Side-chain changes in a minibinder against a DUF4157 domain-containing protein

A tyrosine stood out in the target site because it offered a binder both its backbone, for hydrogen bonding, and its aromatic ring, for packing. It belonged to a DUF4157 domain-containing protein from Synechococcales, of which the sequence used here may be a single domain.

Target sequence: MLVAMTHSVAGALALVAASPLTPLPLNALPSDLKPLVRELRQHGFEVRLAVPPVLGIYGFFEARQNRIWVAPISFELGIARPTFLHEATHAVQSCPAGIVAPLGWKLPLAPVVRQEIGGILTTAYHGNKAAEQEAFALQGQPDAVPKLLAALRQRCPRRGR

Starting binder sequence: GLRLDVEFKSEEEFKVFKRTLERAMRFLKENPEATLDELLDAAKKAFEEESGEKYTPGNETFVRSIAKTAISAVGQ

Folding the sequences together gives this model.
Amino acid sequence: MLVAMTHSVAGALALVAASPLTPLPLNALPSDLKPLVRELRQHGFEVRLAVPPVLGIYGFFEARQNRIWVAPISFELGIARPTFLHEATHAVQSCPAGIVAPLGWKLPLAPVVRQEIGGILTTAYHGNKAAEQEAFALQGQPDAVPKLLAALRQRCPRRGR
Amino acid sequence: GLRLDVEFKSEEEFKVFKRTLERAMRFLKENPEATLDELLDAAKKAFEEESGEKYTPGNETFVRSIAKTAISAVGQ
Repeated sequence: MLVAMTHSVAGALALVAASPLTPLPLNALPSDLKPLVRELRQHGFEVRLAVPPVLGIYGFFEARQNRIWVAPISFELGIARPTFLHEATHAVQSCPAGIVAPLGWKLPLAPVVRQEIGGILTTAYHGNKAAEQEAFALQGQPDAVPKLLAALRQRCPRRGR
Repeated sequence: GLRLDVEFKSEEEFKVFKRTLERAMRFLKENPEATLDELLDAAKKAFEEESGEKYTPGNETFVRSIAKTAISAVGQ
């Protein structure tokens, strides 16, 4: 008993082990995302609700593999939706050339986002700051799903076509 | 994607993070014109209530990680 309680590493590992490390089924995502998930897959993108190959990240877009990752901890924290939408934005941003670049949207930013975006961008995984800013701005928009669907259809080649 | 800046040392620490984050996100949704200082004040208050501890400079990284996560999760 005491050995398990005295370990900061064991506590972190137990929390990580107690958090879902097991991949989740796609229906764990909010149902309003279902059309976007379906269309992303039709355009050759894979969606994995699993621990990304980069540790310590909520979500990750693997441009070389056309793969979206949403870490299971994002679901436990209640942030899976914005995390997924962020990475889906990167998927659309990677079209058609396979290189993530901003789409050029002018999206309104809340004051806290404007004030903190510099700090967020210095810790973001991707090196293209404008693309990251765009993804952070989009993930909170009420119309994120229809915007992404439209851009996906316009910019991304369909698989097998 | 957004990095998780905090390593959780216990299940209790994770619960405090999660509950404080939920309150910070609610604060932003209810106060769309909030400043960063207002969010941080709300997050510190939520942290104290959820943890049962007083906020100290030693908690700054933990609380700022919560605020950063809330900002990115709510966006607008």

The 76-residue minibinder met target Tyr58 with its N-terminal loop, laid helix 1 across target Leu77, and brought helices 2 and 3 against the target helix containing Val112 and Gln115. Each variant carried one change to the best binder so far, called the incumbent. All structures and shifts in binding described here were computed, and none was measured.

The first variant had lysine in place of Glu33, a loop residue that only grazed target Pro111. The change was predicted to be tolerated but brought no advantage, so the starting design remained the incumbent. Lysine was just as peripheral, which probably explained the indifference to charge reversal. Elsewhere, binder Arg3 gained contact with target Thr123.

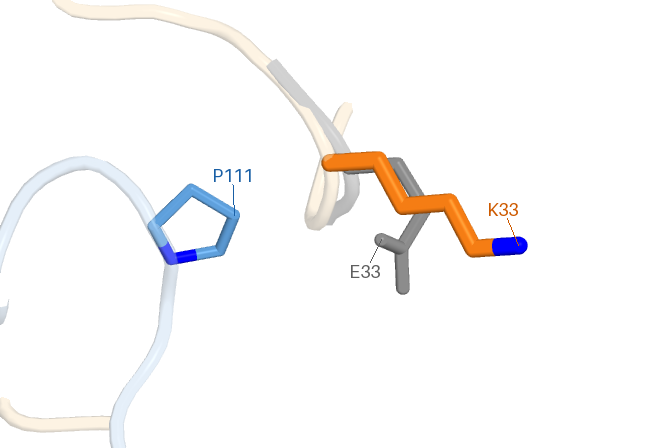
Lysine (orange) in place of binder Glu33 (gray), with target Pro111 (blue). In every panel, a dashed line is a polar contact in that particular model; the text goes by what most predictions agree on, which may be fewer bonds.

Glycine in place of Lys18 removed a helix 1 side chain that hydrogen-bonded to the backbone of target Glu76 and rested on target Leu77. Predicted affinity was about the same, and the change was not kept. Glycine scarcely reached that leucine, and binder Gly1 and Leu36 also lost hydrogen bonds, although Leu36 gained contact with target Val112. The lysine's interactions apparently contributed little on balance.

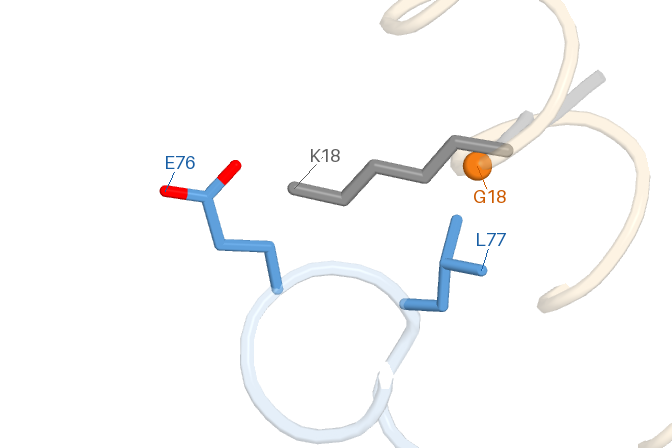
Glycine in place of binder Lys18, with target Glu76 and Leu77.

Isoleucine in place of Phe8 altered a loop residue in faint contact with target Leu15 and Ile73. The modelled interface neither improved nor deteriorated appreciably, and the incumbent stood. Isoleucine brushed target Leu13 instead, while binder Arg3 settled against target Gly56. Neither hydrophobic side chain seemed engaged enough for its shape to matter.

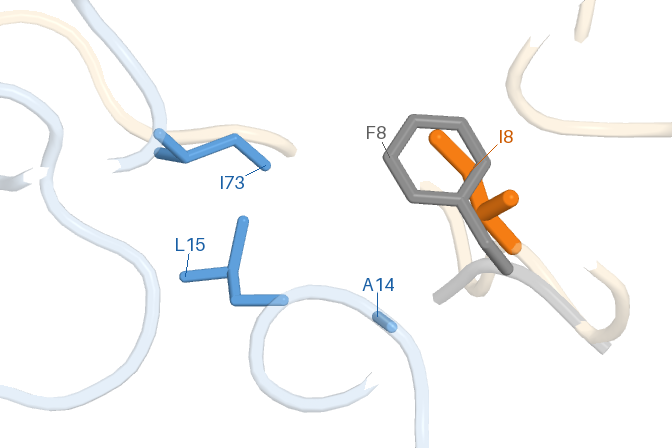
Isoleucine in place of binder Phe8, with target Ala14, Leu15 and Ile73.

In helix 3, tryptophan was introduced in place of Ser72, which lay against target Phe136 and hydrogen-bonded through its backbone to target Gln139. This variant was expected to be a stronger binder and became the incumbent. Tryptophan preserved those interactions, added packing against target Thr83 and His86, and formed a hydrogen bond to the threonine. The indole, a broad ring system with a hydrogen-bond donor, probably filled partly polar space that serine could not reach. Binder Leu36 gained contact with target Val112, while binder Met25 and Leu28 loosened from target Ile79 and Val112, respectively.

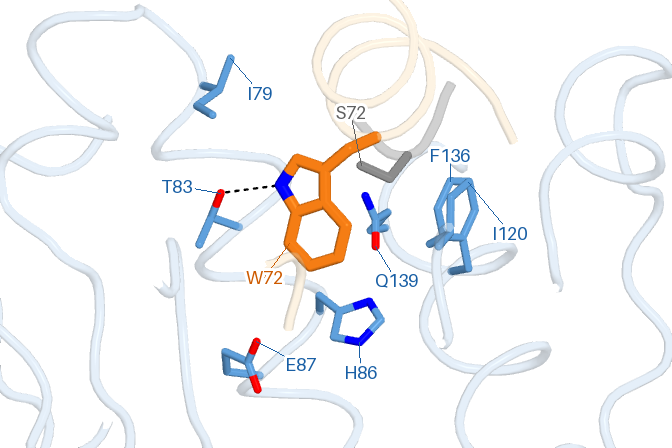
Tryptophan in place of binder Ser72, with target residues including Thr83, His86, Phe136 and Gln139.

Asparagine in place of Gln76 shortened the binder's C-terminal side chain. In the incumbent, the glutamine touched target Gly140 and hydrogen-bonded to the backbones of target Ala110 and Gln141. Predicted affinity held steady, and glutamine was retained. Asparagine kept only the glycine contact, suggesting that these hydrogen bonds were worth little, as is common at a mobile chain end.

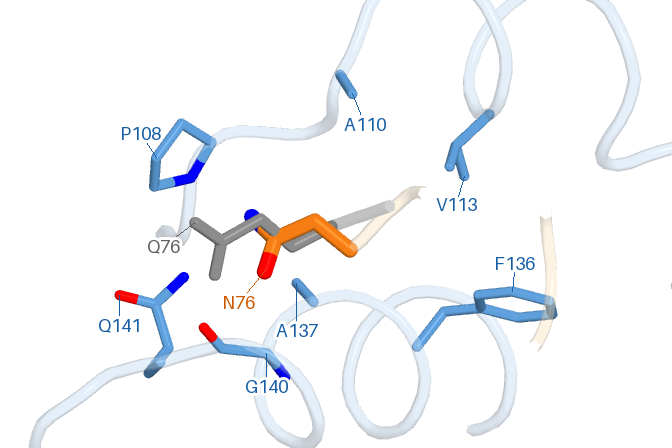
Asparagine in place of binder Gln76, with target residues including Ala110, Gly140 and Gln141.

The next variant carried lysine in place of Phe17, whose ring extended from helix 1 onto target Leu77. The modelled interface deteriorated severely, and the change was discarded. Lysine made only a glancing contact with target Tyr58, and the binder shifted. Despite some new packing elsewhere, hydrogen bonds were lost from binder Lys18 to target Glu76 and from binder Thr69 to target Tyr58. A flexible, charged side chain was probably a poor substitute for a large ring on this nonpolar patch.

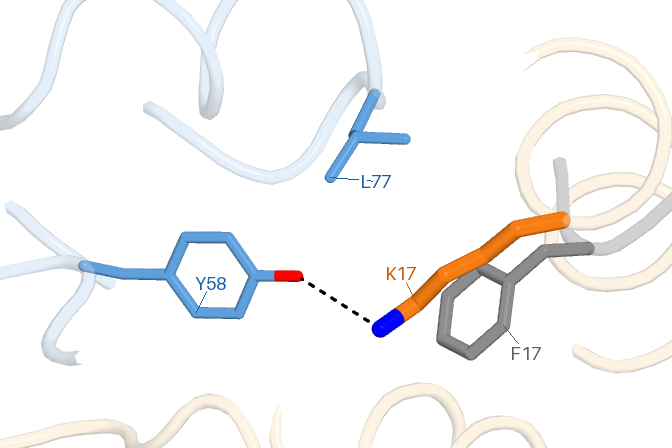
Lysine in place of binder Phe17, with target Tyr58 and Leu77.

Asparagine in place of Lys68 removed a positive charge from helix 3, where the lysine lay just within reach of target Glu116. The change was predicted to be neutral and was not adopted. Asparagine lightly touched target Ile120, and binder Leu36 lost its packing against target Gln115. Any attraction between the lysine and the glutamate appeared unimportant.

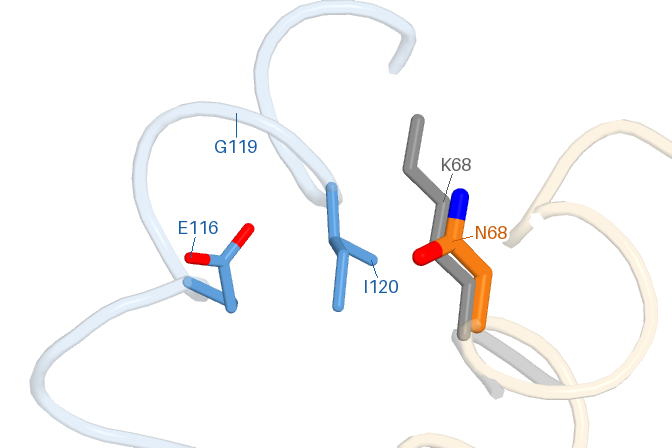
Asparagine in place of binder Lys68, with target Glu116, Gly119 and Ile120.

Arginine was then tried in place of Met25, a helix 1 residue only loosely associated with target Leu77 and Ile79. Predicted affinity increased, and this variant, which also carried Trp72, became the incumbent. Arginine hydrogen-bonded to the backbone of target Gly78 and lay against target Ile79. Its hydrocarbon stem and polar tip plausibly suited a spot where a nonpolar side chain adjoined an available backbone carbonyl.

The binder also repositioned, bringing its Arg3, Leu28 and Trp72 against target Ile57, Val112 and Tyr58, respectively, while giving up other contacts, including that of binder Ile71 with target Phe136. Some of the benefit may therefore have come from the altered fit as a whole.

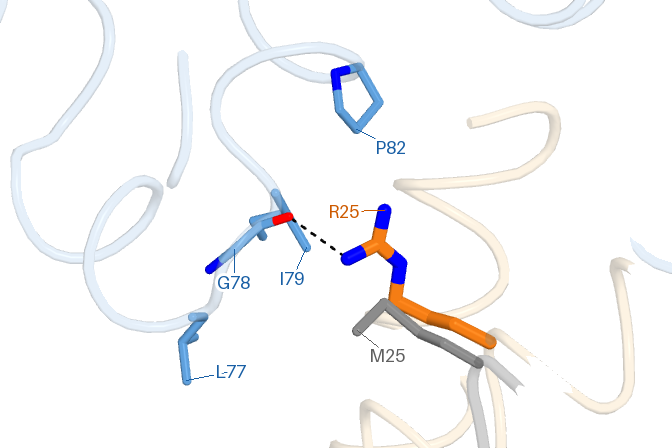
Arginine in place of binder Met25, with target Leu77, Gly78, Ile79 and Pro82.

Leucine in place of Val74 enlarged a residue in the C-terminal loop that contacted target Val113 and hydrogen-bonded through its backbone to target Gln139. The variant was expected to bind about as well as the incumbent, which was retained. The backbone bond survived, but the contact with target Val113 did not, and binder Gln76 lost interactions with target Arg81, Pro82 and Gln139. The tail seemed able to accommodate a slightly larger aliphatic group at little cost.

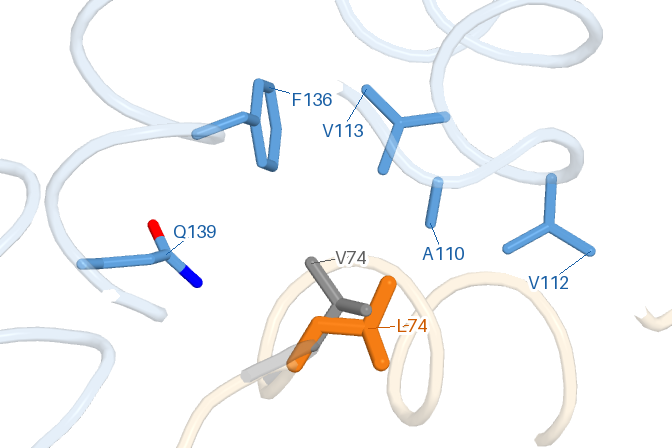
Leucine in place of binder Val74, with target residues including Val113, Phe136 and Gln139.

Another variant had leucine in place of Phe17, exchanging the ring on target Leu77 for a branched aliphatic group. Predicted affinity decreased, so phenylalanine stayed. The new side chain hardly reached target Leu77, and packing was also lost between that residue and binder Lys18, and between target Ile120 and binder Lys68. Together with the lysine result, this suggested that hydrophobicity limited the damage but that the position also needed the reach and breadth of the ring.

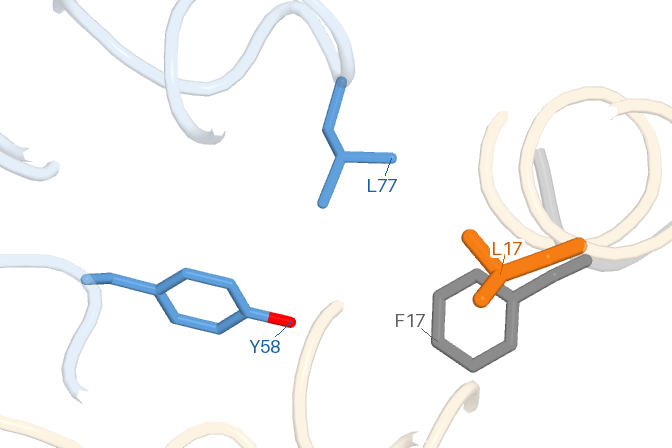
Leucine in place of binder Phe17, with target Tyr58 and Leu77.

Glutamine in place of Leu39 put a polar group where helix 2 leaned on target Val112. The modelled interface was of much the same quality, and the change was not carried forward. Glutamine merely skimmed the valine, and binder Arg3 and Lys68 lost packing. Because binder Leu28 and Ile71 also covered target Val112, the leucine's contribution may have been redundant.

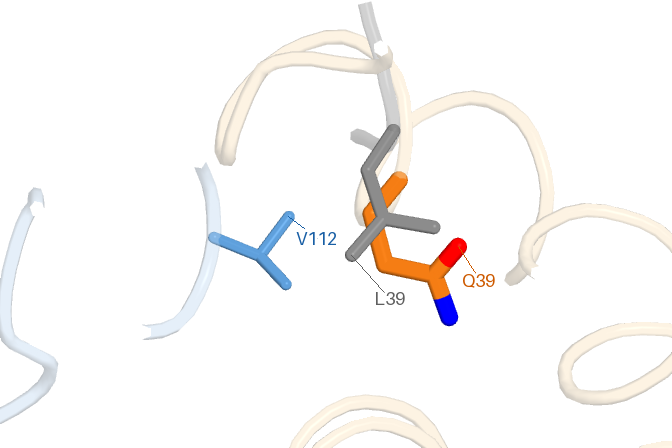
Glutamine in place of binder Leu39, with target Val112.

Isoleucine in place of Ala73 added bulk where helix 3 sat against target Ile79 and Pro82. The result was expected to be a weaker binder and was set aside. The new side chain touched the same partners, but binder Arg3, Phe14 and Arg25 lost packing against target Ile57, Ile73 and Ile79, respectively. Alanine probably already filled the available space, so that a larger, branched group disturbed the fit elsewhere.

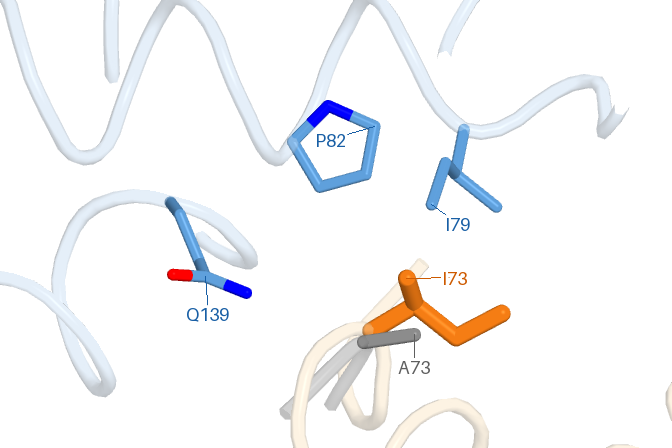
Isoleucine in place of binder Ala73, with target Ile79, Pro82 and Gln139.

In helix 1, isoleucine was tested in place of Leu28, which abutted target Val112. The change was predicted to be tolerated, without displacing the incumbent. Isoleucine maintained the contact, although binder Arg3, Leu36 and Lys68 lost some packing. Either isomer apparently supplied adequate nonpolar surface.

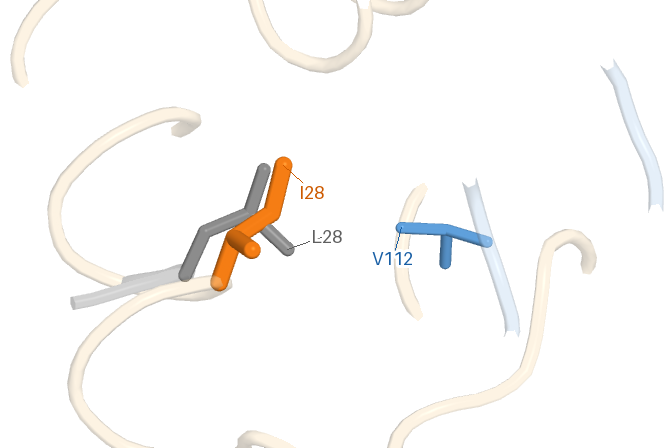
Isoleucine in place of binder Leu28, with target Val112.

Glutamate in place of Lys15 reversed a charge at a helix 1 position with no persistent target contact. Predicted affinity was essentially unchanged, and lysine was kept. Glutamate found no partner either and the other contacts were undisturbed, consistent with a position outside the interface.

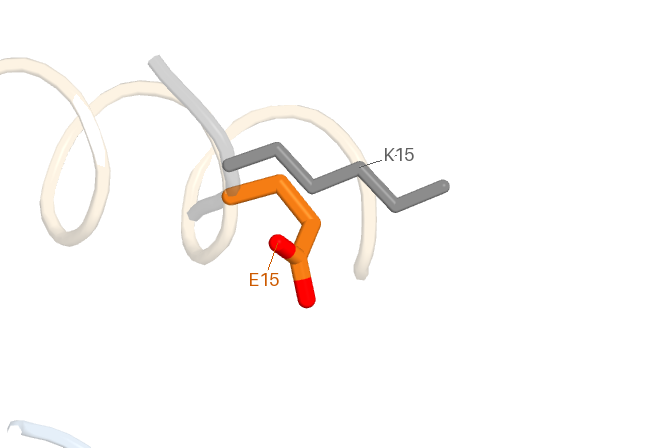
Glutamate in place of binder Lys15, with no target residue near enough to be shown.

The N-terminal loop received methionine in place of Arg3, which ran alongside target Gly56 and Ile57. This variant was expected to be a comparable binder and was not adopted. Methionine made the same contacts, while binder Gln76 lost its hydrogen bond to the backbone of target Gln139. The packing here probably did not depend on arginine's charge.

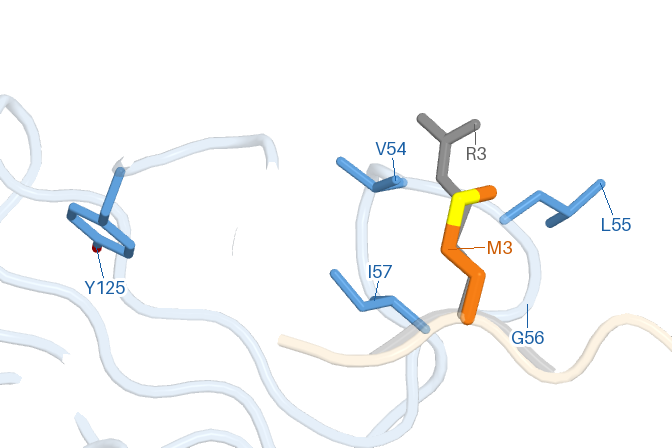
Methionine in place of binder Arg3, with target residues including Gly56 and Ile57.

Valine in place of Ala34 enlarged a loop residue on the fringe of target Pro111 and Val112. The modelled interface showed no clear gain or loss, leaving the incumbent in place. Valine remained equally marginal, so its extra nonpolar surface seemed to go unused. Neighbouring binder Glu33 gained packing against target Pro111, while binder Arg3 and Lys68 lost contacts.

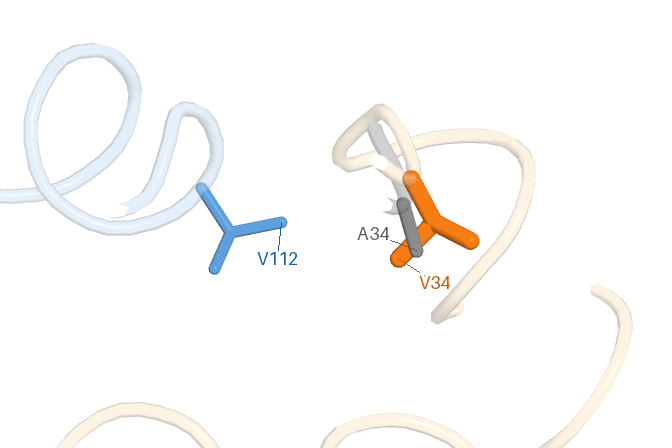
Valine in place of binder Ala34, with target Val112.

In the same loop, aspartate was put in place of Pro32, which had slight contact with target Ala110 and Pro111. Predicted affinity stayed about level, and proline was retained. Aspartate only brushed target Pro111, and binder Val74 lost its packing against target Val113. The rigidity of proline did not appear necessary at this edge.

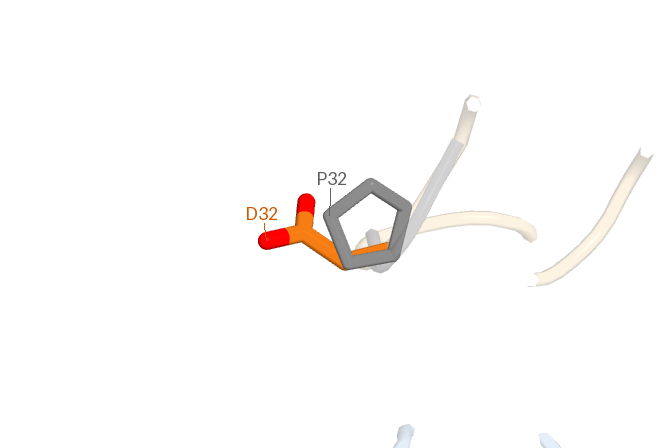
Aspartate in place of binder Pro32, with no target residue near enough to be shown.

Phenylalanine in place of Val74 introduced a ring at the position that contacted target Val113 and made a backbone hydrogen bond to target Gln139. The change was predicted to be highly damaging and was rejected. Phenylalanine lost those interactions and lay against target Ile79 instead. The binder moved, its Arg25 losing hold of target Gly78 and Ile79 and its Leu36 parting from target Glu116. Since leucine had been tolerated even without the Val113 contact, the likelier cause was a bulky, rigid ring that could not fit without disrupting its surroundings.

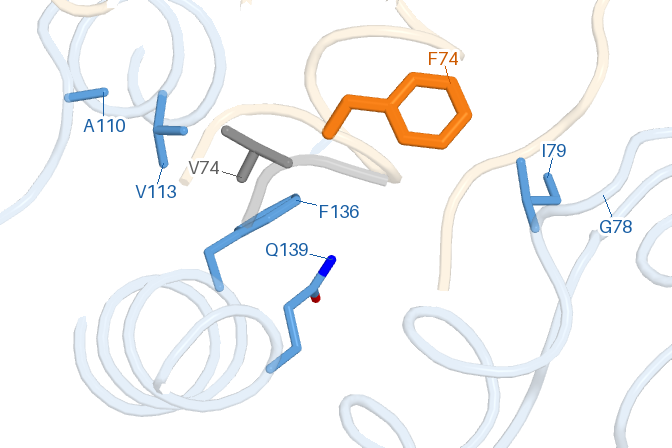
Phenylalanine in place of binder Val74, with target residues including Gly78, Ile79, Val113 and Gln139.

The best design overall combined tryptophan in place of Ser72 with arginine in place of Met25. It was expected to be a much stronger binder than the starting design, and its interface was modelled with confidence.

Final binder sequence: GLRLDVEFKSEEEFKVFKRTLERARRFLKENPEATLDELLDAAKKAFEEESGEKYTPGNETFVRSIAKTAIWAVGQ

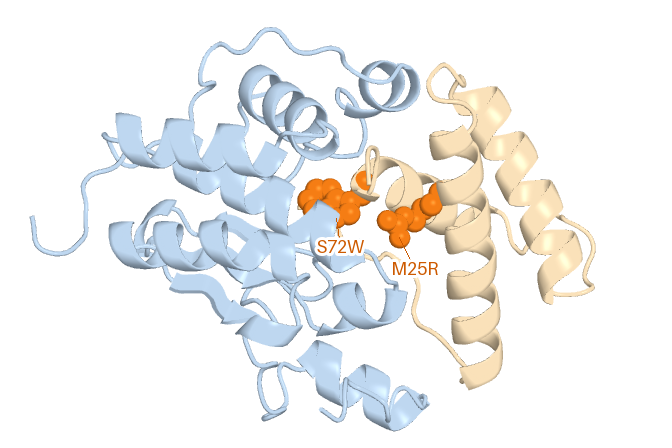
The final complex, with the target in pale blue, the binder in pale orange and the changed binder side chains, Arg25 and Trp72, as orange spheres.

Taken together, the predictions favored side chains that combined packing with hydrogen bonding at binder positions 72 and 25: tryptophan against target Tyr58, Thr83, His86 and Phe136, and arginine at target Gly78 and Ile79. They also favored an aromatic ring at binder position 17 over target Leu77, a small residue at position 73 against target Ile79 and Pro82, and a modest aliphatic residue at position 74. Backbone pairing of binder Leu2 and Leu4 with target Tyr58 and Gly56, and nonpolar packing by binder Phe14, Leu21 and Ile71, supported the modelled interface, although these residues were never varied. Single changes at binder positions 3, 8, 15, 18, 28, 32 to 34, 39, 68 and 76 made little difference. The choices to avoid, according to the predictions, were a charged or smaller side chain at binder position 17, branched bulk at position 73 and an aromatic ring at position 74.